# Designing a minibinder against a universal stress protein

The target is a universal stress protein from Chloroflexota, possibly a single domain of the full protein.

Target sequence: MLKNILVPLDGSQVAERALDYAEQIIDPEGKLTLLTVIDVPDYPAAMFYPAGIATYELSKETAQHELIPQAQEYLKKIASNLMQKGLQNVRTEAIIGEPASSIVEKADQLAVDAIVMSTHGRTGVSRWLFGSVANKVLNSTERPIFIIPVKR

The binder is a 73-residue miniprotein with the starting sequence: MEKEYHYGIKAPRKVLGLSEKEMDELYRRLAKVAAKYDDDITEEEAKEKFKKMFDISDEDKNNLEEVMKVFNN

In silico complex, binder last:
């Protein structure tokens, strides 16, 4: 089975369906990394007055102090459940960034055997559309990727 | 031409490094989960769908809409 898997999650039950597939193909002693990427608007400082820079820093600071801890708590609950099922190495990461590029970069950094993610996810502010993210990851990564279909 | 299945692995040059026996077990395990979520498909049917998805062309593997069409048929 596979020994190093990355599973991007966004808090939705649709995205979490990927976990059931990852559980089946991961080696029990393998490394499973759960990743949530928080997308914060990035406005180039060169295009705005000092207020633009301050606005960007405040949004990033709010994500760091409020959203990152919430995402980490969410991931830790999932990791605990997976370890109760017998997985020995479950990691959790919550980061700020553009979802598709962050997923690809993390997969390369960890040298994963595969990315496992759903075709659908949560929509809305501070969340990414999993379908468009999955498509961008599919076209950007050279690592194996399992895109899990979710029937409507 | 029939619509091709496309799902899962991007590009032939990036294989999972699994033997044929290990790949067959992987398809079986994926199929078990798929049948759990879809009452209209057996594990045997799901296994065949996953096998077909891994055999599609690399061009089709990069097209998410075609991947979704293949699996939903």

The site centers on a target strand running from I145 to P149. Beside it lie a helix bearing R17, D20, Y21, Q24 and I25, the N-terminal M1 and L2, and a stretch that includes F130 and L138. The binder lays a short strand along the target's strand and rests its first helix against the target's helix.

All structures and binding outcomes here are computed predictions, not measurements. Each candidate is built on the best design so far, called the template, and compared with it. The starting design is the first template.

## L30K

Binder L30, in the first helix, nestles against the target's Y21, I25 and F146. Lysine here is predicted to be strongly deleterious, and the model cannot place the candidate with confidence. The likely cause is the cost of burying a charge among nonpolar side chains, away from water. The template keeps leucine.

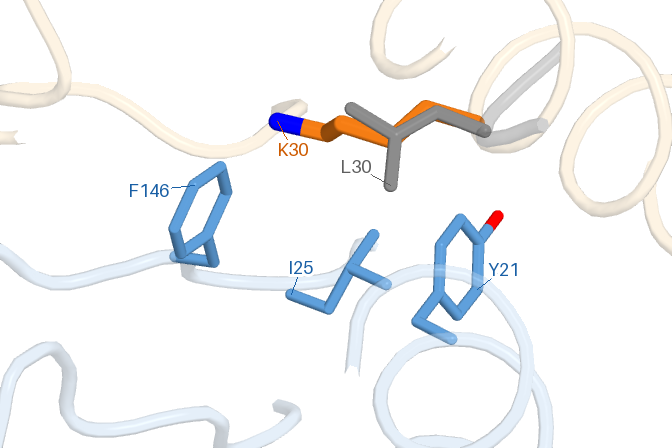
L30K is shown with target Y21, I25 and F146, with the old side chain in gray, the new one in orange and target residues in blue. Dashes in these pictures mark polar contacts in a single prediction; only those that persist from model to model count as bonds in the text.

## L64F

In the binder's third helix, L64 touches target N135 and I147. The change to phenylalanine is predicted to be neutral. The binder shifts, and the ring reaches target T119 and L138 as well as the original partners. A wider reach need not mean a better fit, and the substitution is not retained.

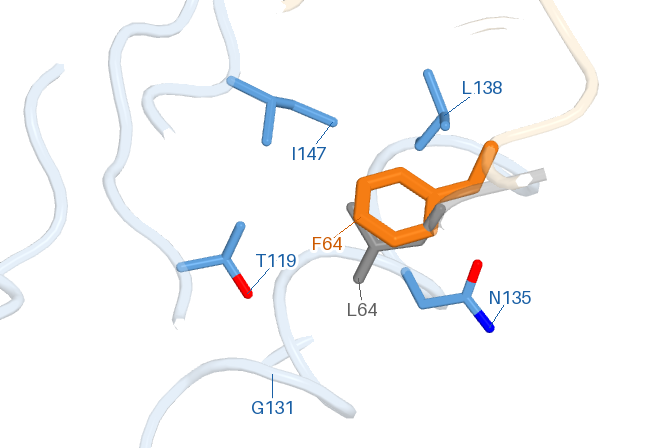
L64F is shown near target T119, N135, L138 and I147.

## R29S

Binder R29 extends from the first helix to lie against target M1 and Q24, hydrogen bonding to the backbone of Q24. With serine in its place, predicted affinity falls and no reliable pose emerges. Serine is probably too short to cover this surface, and it also favors helices less than arginine does. R29 stays.

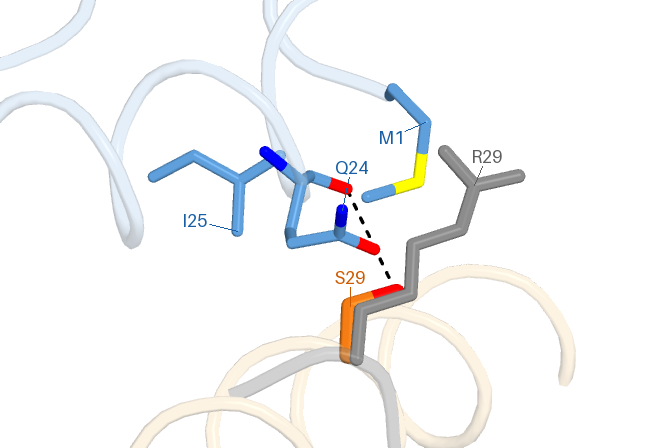
R29S is shown with target M1, Q24 and I25.

## R29K

The same arginine, with its contacts to target M1 and Q24, now becomes lysine. This is predicted to be tolerated. In a shifted pose, lysine still leans on Q24 but loses M1 and the hydrogen bond. Taken with the serine result, this suggests that a long, positive side chain matters more than that particular bond. The template is unchanged.

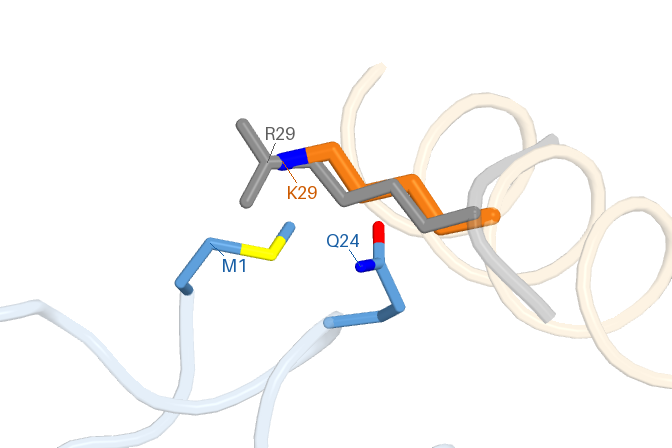
R29K is shown beside target M1 and Q24.

## L16V

Binder L16 sits in the loop after the strand and contacts target L2 and P144. Valine scores about the same. It holds on to L2 but not P144, while the binder moves and gains backbone hydrogen bonds with target N135 and N139. The gains and losses may cancel, and leucine remains.

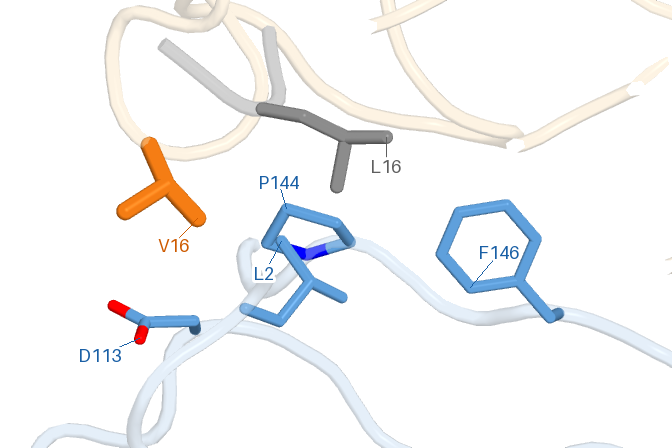
L16V is shown among target L2, D113, P144 and F146.

## L26D and N63P

Binder L26, in the first helix, rests on target I25 and F146, while binder N63, in a loop, only grazes target L138. The pair is computed to be unfavorable, leaves the pose uncertain and is dropped. Aspartate would put a charge against a greasy patch, and proline would restrict the loop, so either could be responsible.

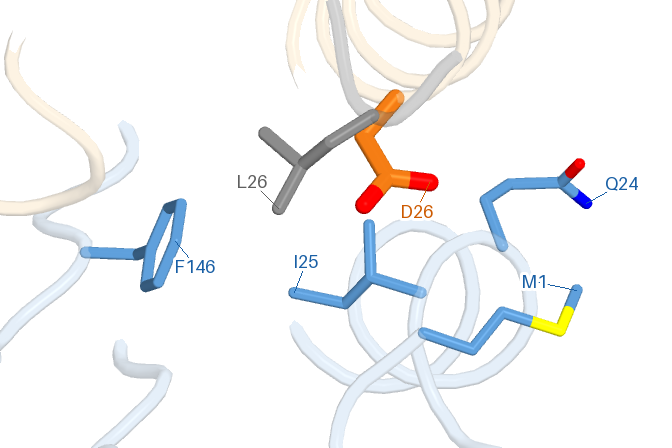
L26D is shown with target M1, Q24, I25 and F146.

## K10F

On the binder's strand, K10 touches target L138 and hydrogen bonds to the backbone of L138 and T141. Phenylalanine leaves predicted affinity about level. The pose adjusts so that the ring meets target L138, I145 and I147, and its backbone pairs with I145. Nonpolar packing appears to make up for the lost bonds without surpassing them, so K10 stays.

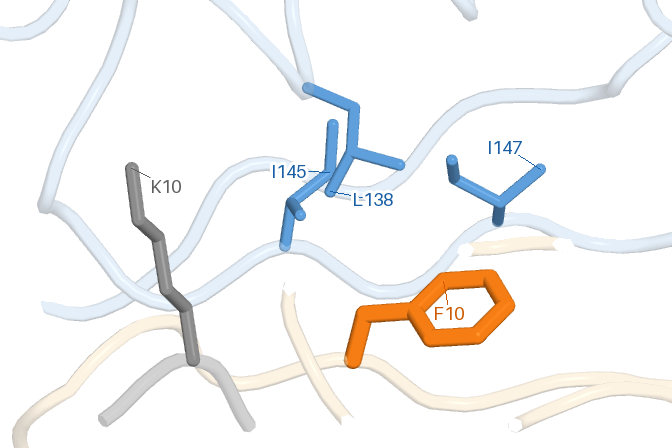
K10F is shown with target L138, I145 and I147, with the old binder overlaid on the new pose.

## K36H and L64F

Binder K36, late in the first helix, forms a salt bridge with target D20, and binder L64 contacts target N135 and I147. Changing both is predicted to be neutral. Histidine finds no lasting partner, and in the shifted pose phenylalanine touches only target L138. Since L64F alone is also neutral, the salt bridge seems dispensable in this setting. Neither substitution is kept.

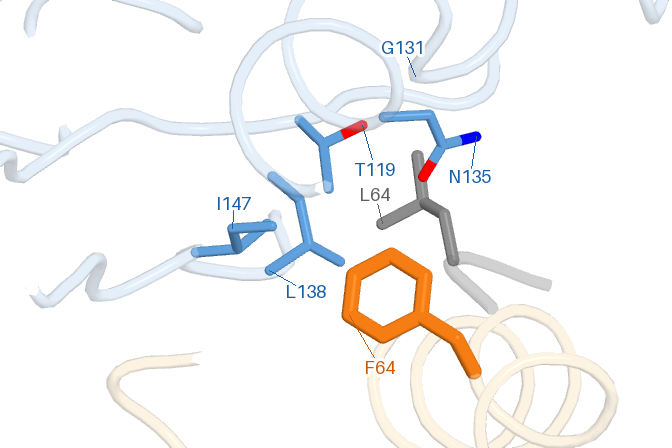
L64F is shown with target T119, N135, L138 and I147.

## L26R

Binder L26, the leucine against target I25 and F146, is now changed by itself to arginine. The candidate is inferior by the score and has no dependable pose. Both charges tried here accompany a loss, which suggests that the patch prefers a nonpolar partner, although the aspartate was not tested alone. The template retains L26.

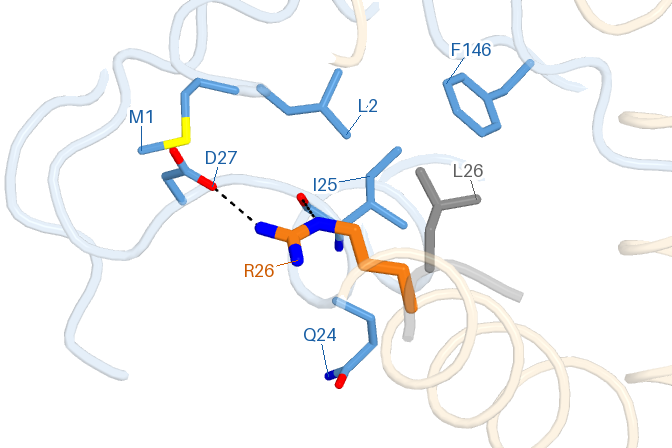
L26R is shown near target M1, L2, I25 and F146.

## L18M and E22D

Binder loop residue L18 contacts target L2, and binder E22, early in the first helix, just brushes target M1. Together the substitutions are predicted to be tolerated. The pose shifts and methionine moves over to M1, which aspartate still only skims. Both changes preserve the chemistry of their positions, which may explain the lack of effect. Neither is carried forward.

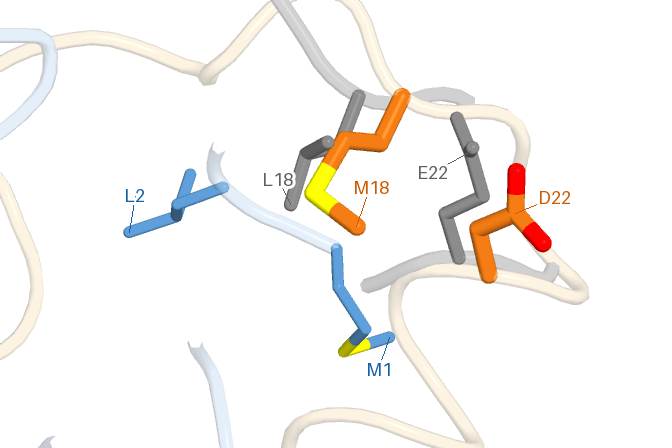
L18M and E22D are shown beside target M1 and L2.

## G8Y

G8 lies in the binder's strand and, having no side chain, makes only glancing contact with target I145, F146 and I147. Tyrosine is predicted to be beneficial, and this candidate becomes the template.

The new ring packs against target F130, L138 and I147, and its backbone hydrogen bonds to that of I147. The binder resettles: its Y7 bonds to target Y21 and its A11 meets F146, while L26 loses F146 and L30 loses Y21. Tyrosine probably helps by covering a nonpolar surface that glycine leaves bare, and by being better suited to a strand.

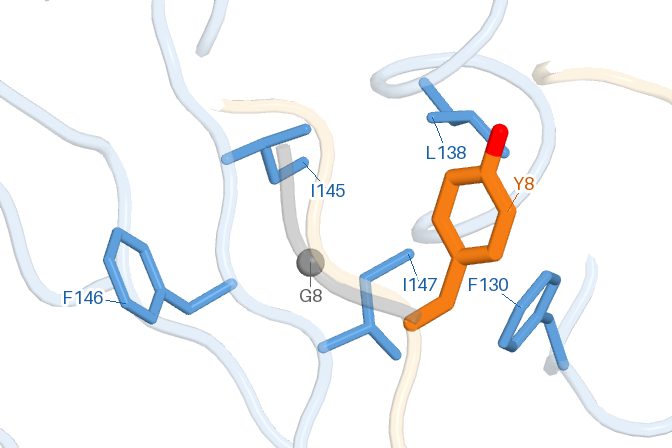
G8Y is shown with target F130, L138, I145, F146 and I147.

## H6L

Just before the binder's strand, H6 touches target L129 in the new template. Leucine is predicted to be neutral. It contacts target G121, R122, T123 and W128 instead, but engaging this region apparently brings no net gain. The substitution is set aside.

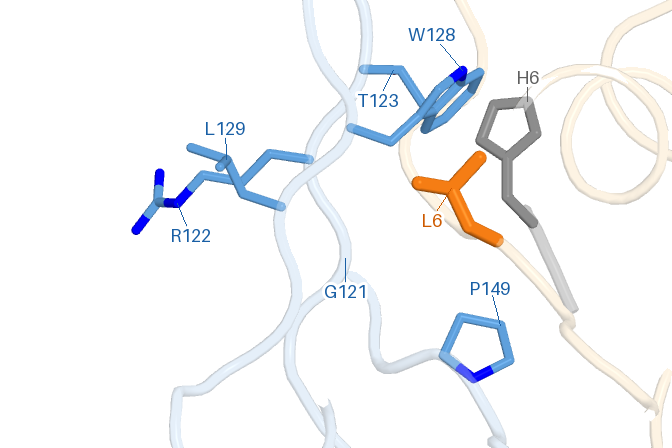
H6L is shown near target G121, R122, T123, W128 and L129.

## L16F and K36A

Binder L16 now rests on target P144, and binder K36 still pairs with target D20. When both are replaced, predicted affinity falls. Phenylalanine spreads over target L2, P144 and F146, alanine has no stable contact, and the binder's Y8 and A11 lose target F130 and F146, respectively. The bulky ring may disturb its neighbors, but the missing salt bridge could also contribute. Both substitutions are dropped.

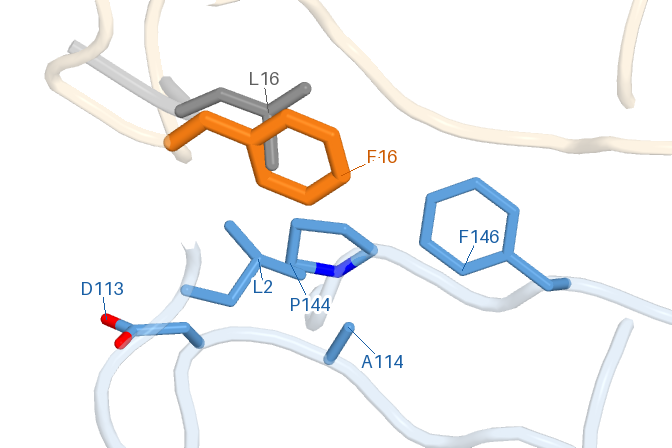
L16F is shown among target L2, P144 and F146.

## H6S

Binder H6, the loop residue against target L129, is next replaced by serine. The candidate is superior by the score and becomes the template. Serine makes only faint contact with target P149, so its contacts do not explain the gain. Since leucine scores like histidine, one possibility is that a small polar residue lets this loop settle more easily than either larger one.

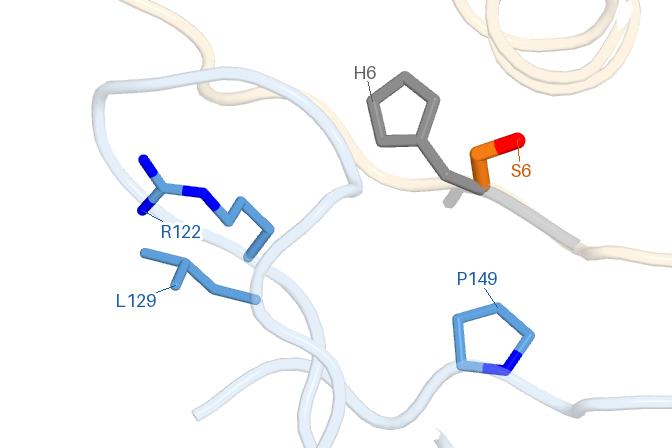
H6S is shown with target R122, L129 and P149.

## K32I and M68A

Binder K32, in the first helix, grazes target Q24, and binder M68, in the third, now barely reaches target F130. The pair is computed to be favorable, and both substitutions enter the template. Isoleucine still only brushes Q24, and alanine has no lasting contact. Elsewhere, binder D38 regains its packing against target K151, while binder Y37 loses target Y21. These changes offer no clear explanation, and neither substitution can be credited alone.

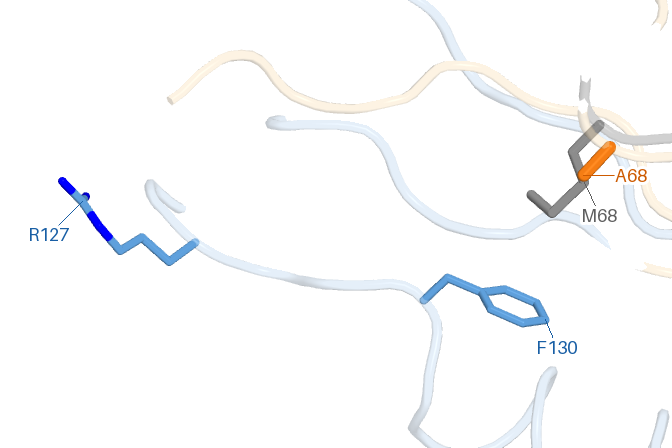
M68A is shown near target R127 and F130.

## L16P

Binder L16, still on target P144, becomes proline. This is predicted to be severely damaging. The binder shifts, and proline scarcely touches P144. Valine also gives up that contact, in the starting design, without penalty, so the likelier cause is the constraint that proline places on the loop's backbone. L16 is kept.

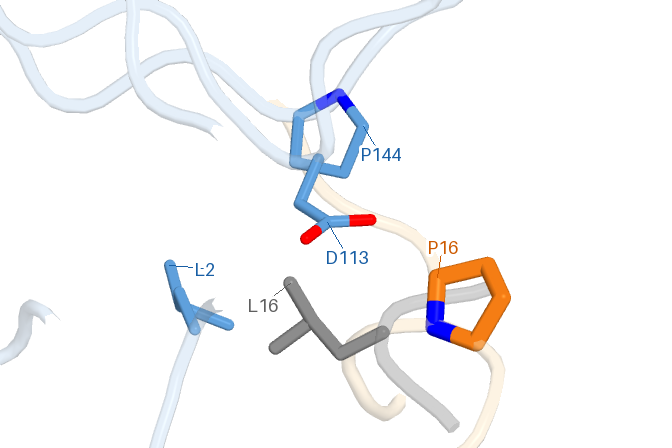
L16P is shown with target L2, D113 and P144.

## Y7W

Binder Y7, just ahead of the strand, packs against target Y21, I148 and P149 and hydrogen bonds to Y21. Tryptophan is computed to be unfavorable. It keeps the same packing partners but loses the hydrogen bond, which suggests that tyrosine's hydroxyl, or its smaller ring, suits this spot. Y7 remains.

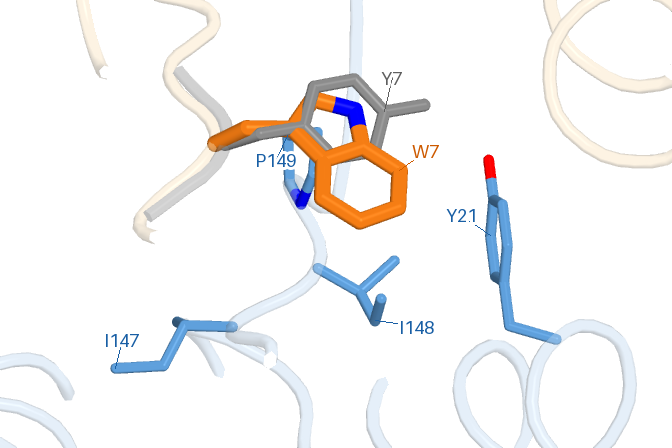
Y7W is shown with target Y21, I148 and P149.

## M53L and L64F

Binder M53, in the second helix, has no persistent target contact, and binder L64 now lies against target L138. Predicted affinity is essentially unchanged by the pair. L53 likewise stays off the target, and F64 only skims L138. Once again the larger ring appears to offer no advantage, and the template stands.

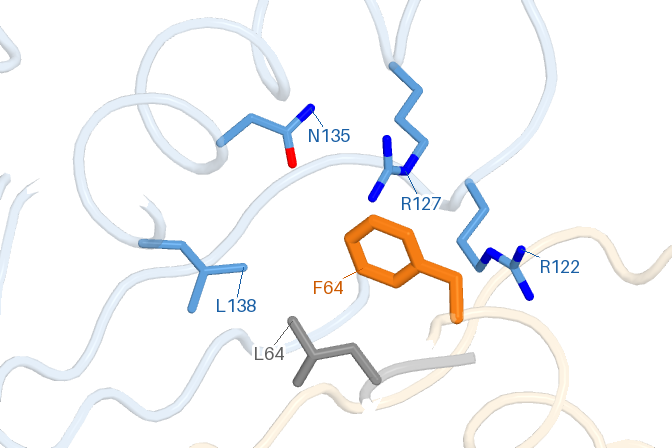
L64F is shown near target R122, R127, N135 and L138, with the old binder overlaid on the new pose.

## E22P

Binder E22, early in the first helix, has only slight contact with target M1. Proline is predicted to be highly deleterious and is not kept. It brushes M1 just as glutamate does, but at the helix's far end binder D38 loses its salt bridge with target K151. Aspartate is tolerated here alongside L18M, so lost charge or a distorted helix is a more plausible cause than side-chain length.

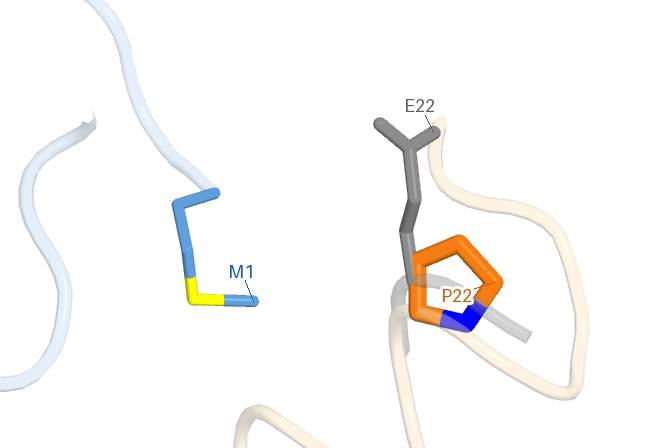
E22P is shown beside target M1.

## What this target wants from a binder

The best design carries H6S, G8Y, K32I and M68A. It is far superior to the start by the score, and its interface is predicted with confidence.

Final sequence: MEKEYSYYIKAPRKVLGLSEKEMDELYRRLAIVAAKYDDDITEEEAKEKFKKMFDISDEDKNNLEEVAKVFNN

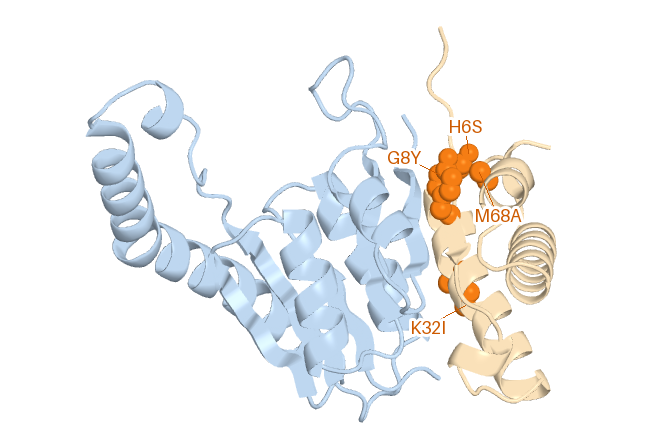
The final complex is shown with the target in pale blue, the binder in pale orange and the side chains that differ from the start as orange spheres.

The predictions favor a binder strand paired with target I145 and I147, with tyrosine at position 8 covering target F130, L138 and I147. Just before it, they prefer tyrosine at 7, bonded to target Y21, and a small serine at 6. Position 10 accepts lysine or phenylalanine.

Along the first helix, they favor nonpolar residues at 26 and 30, facing the patch around target I25 and F146, and a long, positive side chain at 29 against target Q24. Binder V33 and Y37 extend this face toward target D20, though neither is varied. Salt bridges from binder K36 and D38 to target D20 and K151 line the edge, and the first appears dispensable in at least one setting. Leucine suffices at 16 and 64, while I32 and A68 are supported only as a pair.

The predictions argue against charge at 26 or 30, serine at 29, tryptophan at 7, and proline at 16 or 22. They also give little reason to add bulk merely to touch more of the target.